# Design review: a minibinder against a DNA ligase D phosphoesterase domain

The target was a DNA ligase D 3'-phosphoesterase domain-containing protein from an Acidobacteriota bacterium.

Target sequence: MVSRFKVHRHRTGRPHFDLRVIEGDRLRNWSLLRQPPVRSGERRLAVERESLAAADLDRRSFHEEAFGDGDVTTWDEGEVSVTLIGANKLVLDFQGTRLNGRYEIRRLRWYPGNRWLLLKA

Starting binder, 73 residues: DEEAEKEKRAPDRLFEKMDELLDEFDRSGRTAEAREKVVESFRKDLSEFNKAFPNSGFNFDSQVEMFFEILDQ

The predicted pose of the binder on its target:
Amino acid sequence: MVSRFKVHRHRTGRPHFDLRVIEGDRLRNWSLLRQPPVRSGERRLAVERESLAAADLDRRSFHEEAFGDGDVTTWDEGEVSVTLIGANKLVLDFQGTRLNGRYEIRRLRWYPGNRWLLLKA
Amino acid sequence: DEEAEKEKRAPDRLFEKMDELLDEFDRSGRTAEAREKVVESFRKDLSEFNKAFPNSGFNFDSQVEMFFEILDQ
């Protein structure tokens, strides 16, 4: 299914990236401590956070606005084709500037169950 | 207090360490020697965390199994 995504880069507090992907009426939300994979074979660990409403993809929170442009920026955005493989794996075909091509994100089966591995194929 | 806050963050800090070691392993070419090096480093980190939080209830052994599965993909 063709959908939309955004990646935000946070430079203050605990620097990280948030990958947000629309799935139906929800916005899936993963935090990464390092830059998302941009070359084939790169892997990153991710923590899934509470999902948001899909309508929130383009909204900056009041917290993000309070930090100014240098604290939180849009690192990438665009279309993404989403394929669900059960509850524990997504195939993501990104059409962004930096994220492009086929990726997989897969849930790790150990506690806590919100830990994922993001791989660029 | 400070000790309670460190205990709450221990699982997240270990996951951060896994991510660092995974990146190190990937950039090394994923050789058997590199695998042994990052495994040794992770076990040392777990040993230090277990000494610091012996009654946390957090299952550090399952974190080793998770790390091995990731490395072997």

The binder sat against the target's strands and neighboring loops. From helix 1, Phe15 and Leu22 covered a patch around target Leu45, while Asp12, Glu16, Asp19, Asp23 and Asp26 paired with target arginines. From helix 3, Met66 and Ile70 together met target Leu108, Trp110 and Leu117.

All structures and binding effects here were computed and would need confirming by experiment. Each candidate was made from, and compared with, the best design so far, called the reference. All changes were to the binder.

## The helix ends and central patch

The first candidate combined Pro11Leu and Gln73Ser. Pro11 had grazed target Arg115, and Gln73 had lightly touched target Arg43, Arg106 and Leu117. Computed binding went up, making this the reference. Leu11 packed against target Trp110 and Tyr111, while Ser73 hydrogen-bonded to target Arg43. Either the nonpolar cover or the polar anchoring could have helped.

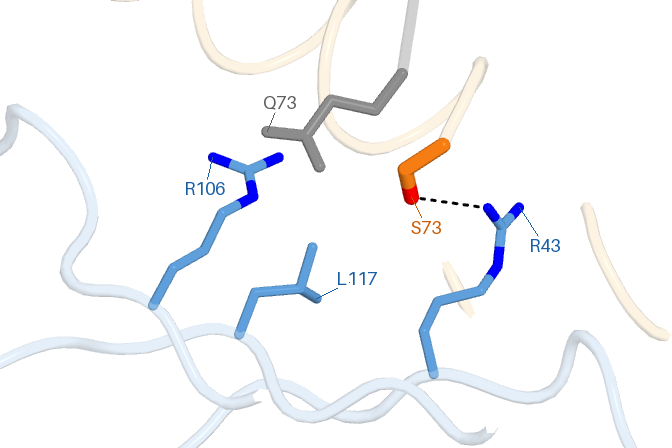
Gln73Ser is shown with the old side chain gray, the new one orange, and target Arg43, Arg106 and Leu117 blue. In every panel, a dashed line is a polar contact in that particular model; the description keeps to bonds found in a majority of the models.

Next came Phe15Gly and Glu69Gln. Phe15 had rested on target Leu45, Ala46, Val47, Leu108, Trp110 and Arg115, and Glu69 had paired with target Arg109. Predicted affinity decreased sharply. Gly15 only brushed Arg115, and Gln69 held no lasting contact. Uncovering the hydrophobic patch probably mattered, though the salt bridge went too.

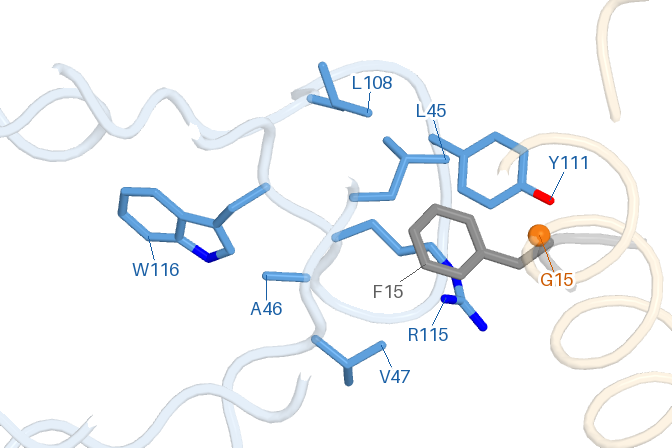
Phe15Gly is shown with target Leu45, Val47, Leu108 and Arg115.

Arg30His and Leu71Gly changed two neighbors of target Arg43. Arg30 had leaned on it and hydrogen-bonded to the target Gly41 backbone, while Leu71 had bonded to Arg43 through its own backbone. The candidate ranked far lower and could not be placed reliably, leaving the cause unclear.

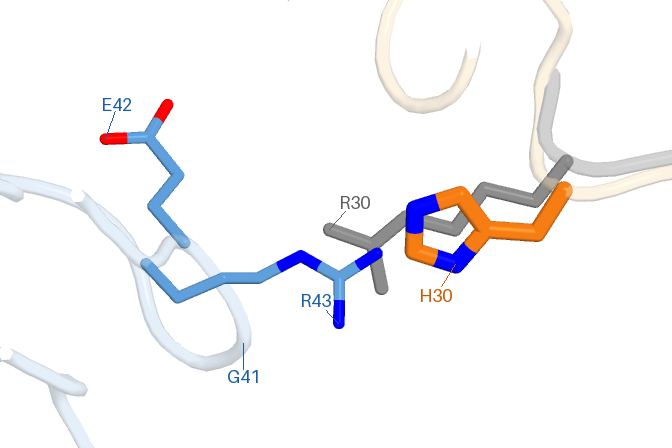
Arg30His is overlaid on the reference pose beside target Gly41, Glu42 and Arg43.

## Around target Trp110

Asp12Ser and Leu14His altered a salt bridge to target Arg115 and a contact with target Trp110, respectively. Together they were predicted to be harmful. His14 packed against and hydrogen-bonded to target Tyr111, but Ser12 scarcely reached Arg115. The new bond may not have repaid the lost charge pair.

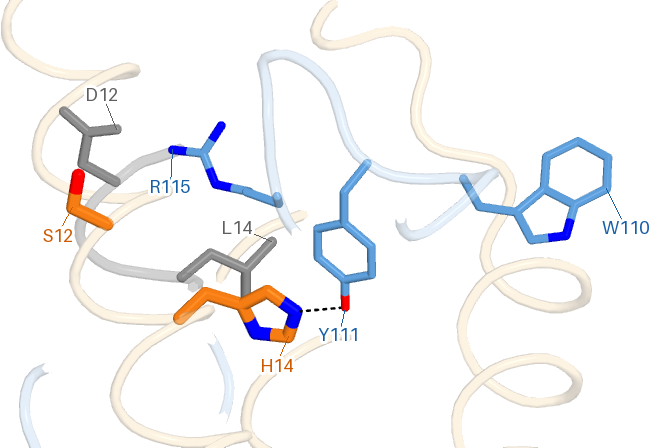
Leu14His and Asp12Ser appear with target Trp110, Tyr111 and Arg115.

Phe42Leu and Met66Phe replaced two residues lying against target Trp110, with Met66 also touching target Leu108. Computed binding went down steeply. Leu42 lost contact, while Phe66 kept both partners and added target Arg109. Binder Leu71 and Ser73 lost their backbone bonds to target Arg43, suggesting that helix 3 had shifted.

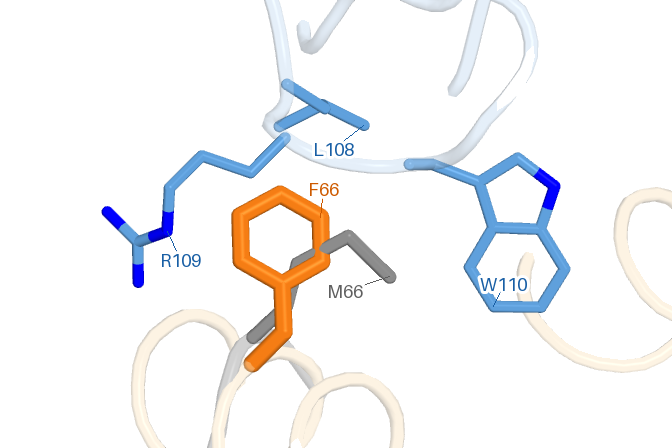
Met66Phe appears with target Leu108, Arg109 and Trp110.

Gln63Asn and Glu69Asp shortened two side chains. Gln63 had skimmed target Arg109 and Trp110, and Glu69 had formed a salt bridge with Arg109. This candidate ranked lower. Asn63 settled against Trp110, but Asp69 only grazed target Arg106, so keeping the charge apparently did not make up for the shorter reach.

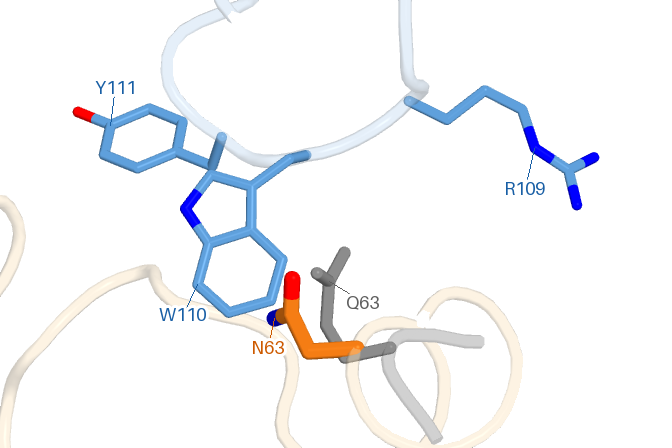
Gln63Asn is drawn beside target Arg109, Trp110 and Tyr111.

## The arginine-lined edge and helix 3

Glu65Tyr, at a position without a regular target partner, accompanied Ser73Leu, at the terminus bonded to target Arg43. Predicted affinity decreased greatly. Tyr65 found no partner either, and Leu73 merely brushed target Arg43 and Leu117. Losing the terminal hydrogen bonds was a plausible cause, although helix 1 contacts also shifted.

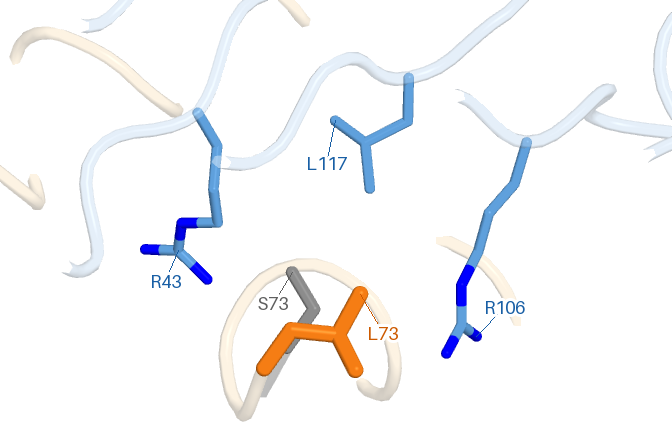
Ser73Leu is drawn beside target Arg43, Arg106 and Leu117.

Leu22Tyr and Met66Val followed. Leu22 had covered target Arg43 and Leu45, and Met66 had covered target Leu108 and Trp110. The pair was expected to reduce affinity severely, and no dependable binding arrangement emerged. Tyrosine may have fitted poorly in leucine's space, but there were no trustworthy contacts to check.

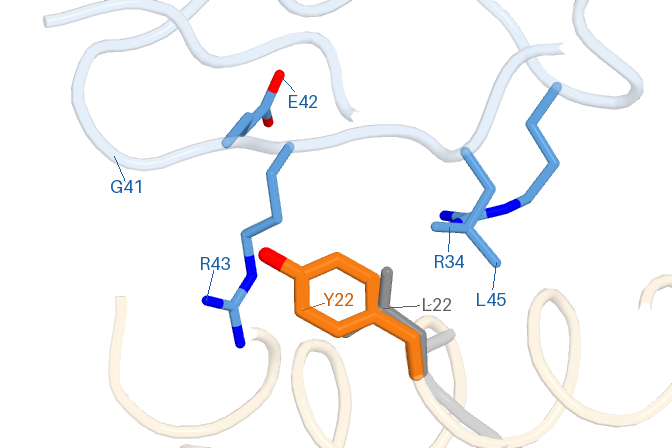
Leu22Tyr is overlaid on the reference pose near target Arg34, Arg43 and Leu45.

Another candidate joined Glu16Thr with Gln63Arg. Glu16 had paired with target Arg14 and touched target Leu33, while Gln63 had lain loosely by target Arg109 and Trp110. Computed binding went down. Thr16 kept only Leu33, and Arg63 met Trp110. Removing an acid while also adding a base may have been costly against this arginine-rich surface.

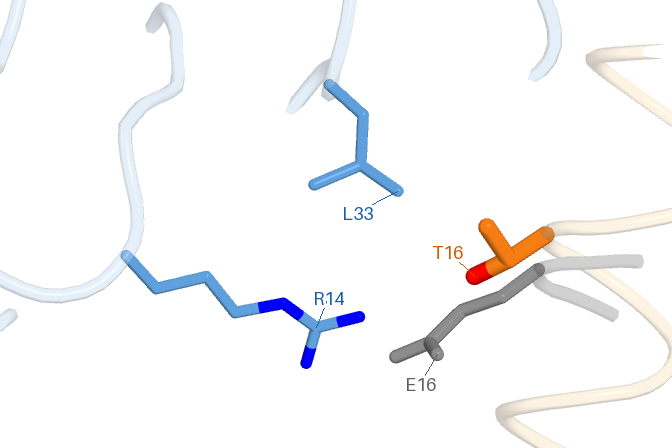
Glu16Thr is shown with target Arg14 and Leu33.

Met18Glu and Gln63Tyr changed a residue packed against target Leu45 and Trp110, along with that same lightly engaged glutamine. The candidate ranked much lower, with its placement uncertain. Burying a carboxylate among nonpolar groups is generally costly and offered one possible explanation.

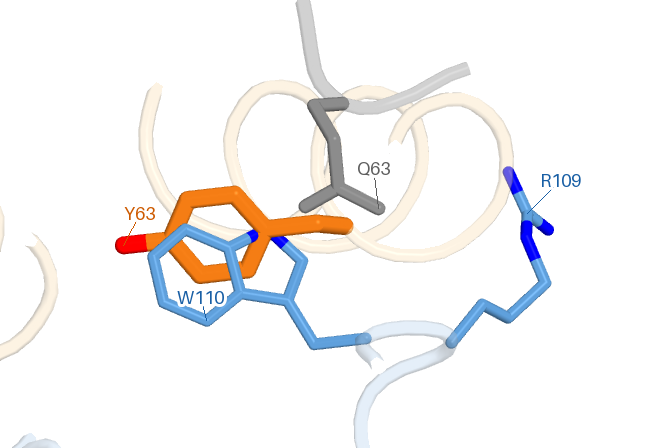
Gln63Tyr is overlaid on the reference pose near target Arg109 and Trp110.

Asp23His was tried with Met66Gly. In the reference, Asp23 had formed a salt bridge with target Arg34, and Met66 had lain on target Leu108 and Trp110. Predicted affinity increased, and both changes were carried forward. His23 still touched Arg34, while Gly66 hardly reached Trp110. Binder Leu11 gained a backbone bond to target Tyr111 and packing with target Pro112, and binder Leu14 moved from Trp110 to Tyr111. Removing bulk perhaps let this target loop settle against helix 1.

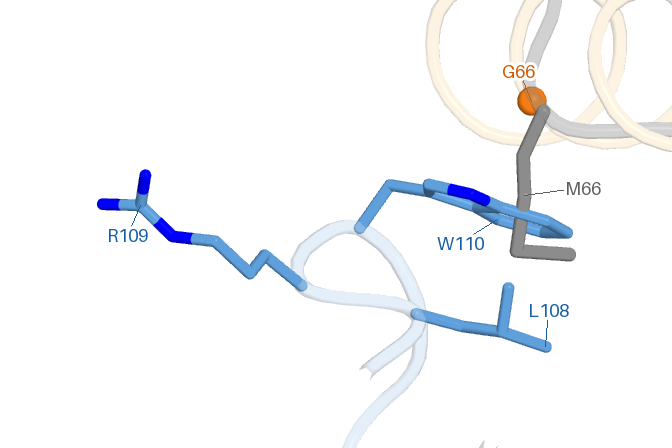
Met66Gly is shown with target Leu108, Arg109 and Trp110.

## The hydrophobic strand and aromatic loop

Phe15Met came with Arg30Ala. Phe15 had spanned the target's Leu45 patch and Tyr111, and Arg30 had bonded to the target Gly41 backbone. The changes were predicted to be very harmful. Met15 retained only target Tyr111 and Arg115, Ala30 lost contact, and Tyr111 traded some helix 1 partners for helix 3. Weakening separate anchors probably let the interface rearrange.

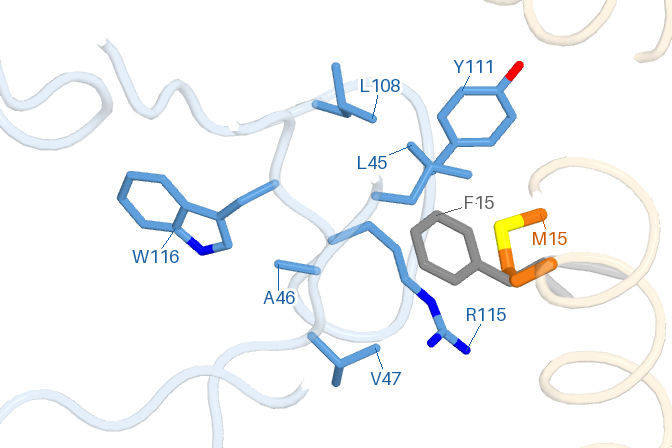
Phe15Met appears with target Leu45, Val47, Tyr111 and Arg115.

Glu16Asp and Gln63Lys came next. Glu16 had engaged target Arg14 and Leu33, while Gln63 by then packed against target Trp110 and bonded to its backbone. Computed binding was essentially unchanged, and the reference stayed. Asp16 kept Leu33 and Lys63 kept Trp110, suggesting that the lost salt bridge and hydrogen bond were dispensable here.

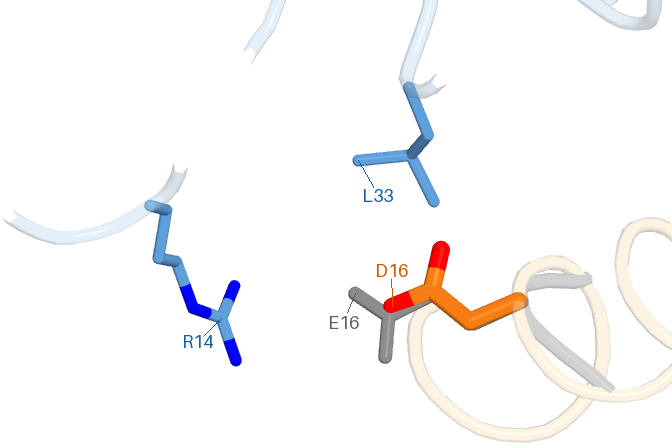
Glu16Asp appears with target Arg14 and Leu33.

Phe58Leu and Gln63Ala both faced the target's aromatic loop, where Phe58 had touched Tyr111 and Pro112, and Gln63 had held Trp110. The candidate ranked higher and became the reference. Leu58 reached all three loop residues, Ala63 stayed against Trp110, and binder Ile70 gained target Leu117. Smaller nonpolar side chains may have allowed a closer fit.

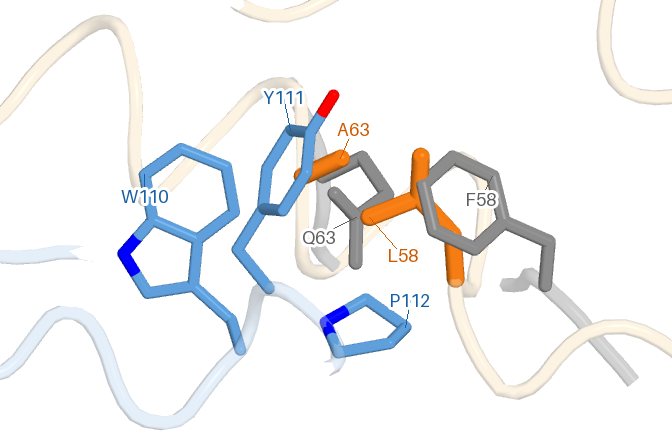
Phe58Leu and Gln63Ala are drawn with target Trp110, Tyr111 and Pro112.

Phe15Leu and Glu20Ile replaced the ring on the central patch and a glutamate that had just reached target Arg34. Predicted affinity decreased. Leu15 held target Leu45, Tyr111 and Arg115 but lost Ala46, Val47 and Leu108, and Ile20 had no stable partner. Leucine seemed too small to cover the whole patch.

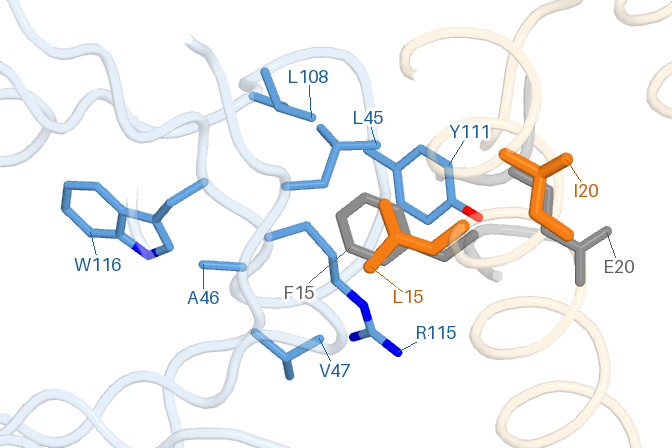
Phe15Leu and Glu20Ile are drawn with target Leu45, Val47, Leu108 and Tyr111.

Leu22Val was paired with Phe67Lys. Leu22 had rested on target Arg43 and Leu45, whereas Phe67 had only grazed target Trp110. The candidate ranked far lower, and its position on the target was uncertain. Valine may have matched leucine's space poorly, or lysine may have disturbed the binder's own packing, but no reliable contacts could settle the question.

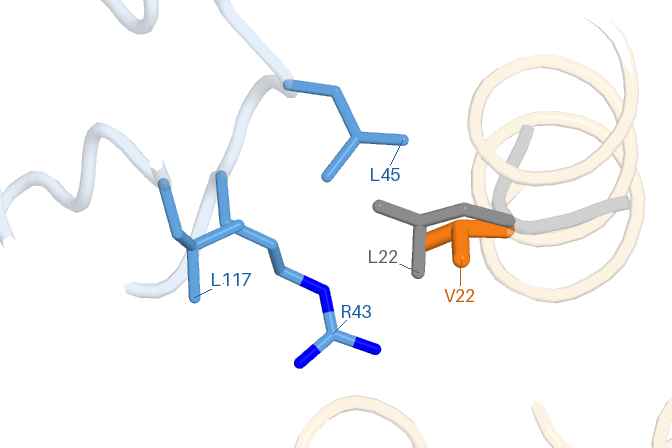
Leu22Val is overlaid on the reference pose beside target Arg43, Leu45 and Leu117.

Asp12Gln and Phe15Glu changed the acidic partner of target Arg115 and the ring covering the target's Leu45 patch. Computed binding went down markedly. Gln12 only skimmed target Arg14 and Arg115. Glu15 took over the salt bridge and kept the backbone bond to target Tyr111, but lost the hydrophobic packing, which a charge pair apparently could not replace.

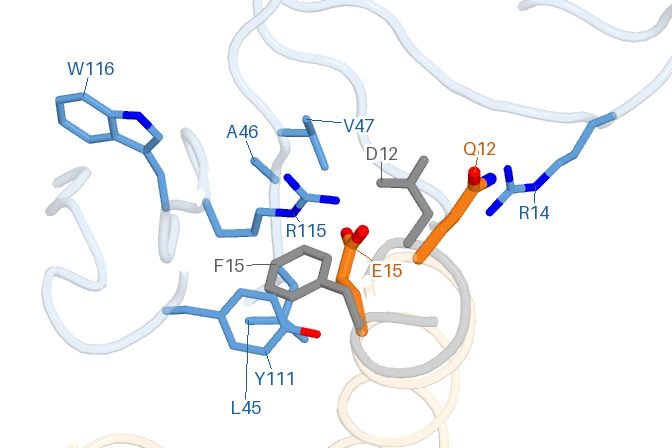
Phe15Glu and Asp12Gln are shown with target Arg14, Leu45, Val47, Tyr111 and Arg115.

## The whole interface

The best design carried Pro11Leu, Asp23His, Phe58Leu, Gln63Ala, Met66Gly and Gln73Ser. It ranked far higher than the start, and its interface was predicted with confidence.

Final binder: DEEAEKEKRALDRLFEKMDELLHEFDRSGRTAEAREKVVESFRKDLSEFNKAFPNSGLNFDSAVEGFFEILDS

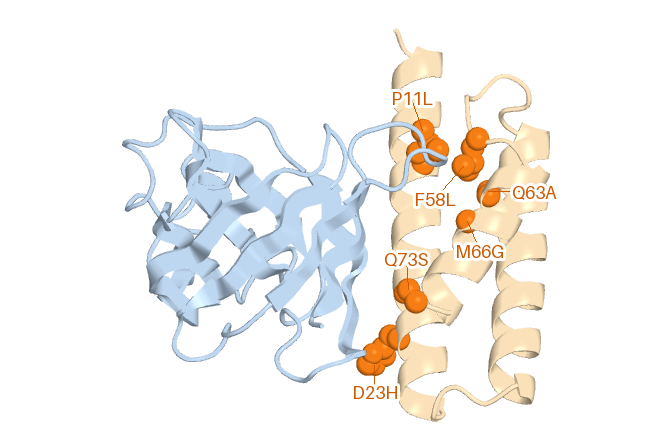
The final complex is shown with the target pale blue, the binder pale orange, and the side chains that differ from the start as orange spheres.

Because the changes came in pairs, preferences at single positions remained inferences. The predictions favored a hydrophobic center, with binder Phe15 across target Leu45, Ala46, Val47 and Leu108, supported by binder Met18, Leu22 and Ile70. Around target Trp110, Tyr111 and Pro112, they favored leucines at binder positions 11, 14 and 58, with small residues at 63 and 66.

At the rim, the preferred design placed binder Asp12, Asp19 and Asp26 opposite target Arg115, Arg34 and Arg43, respectively. Binder Arg30 hydrogen-bonded to target Gly41, and binder Ser73 and the neighboring backbone held target Arg43. Salt bridges from binder positions 16 and 23 appeared dispensable.

The predictions argued against replacing the ring at binder position 15, resizing Leu22, putting charge at 15 or 18, adding bulk at 66, and giving up the polar contacts of Asp12, Arg30 or Ser73.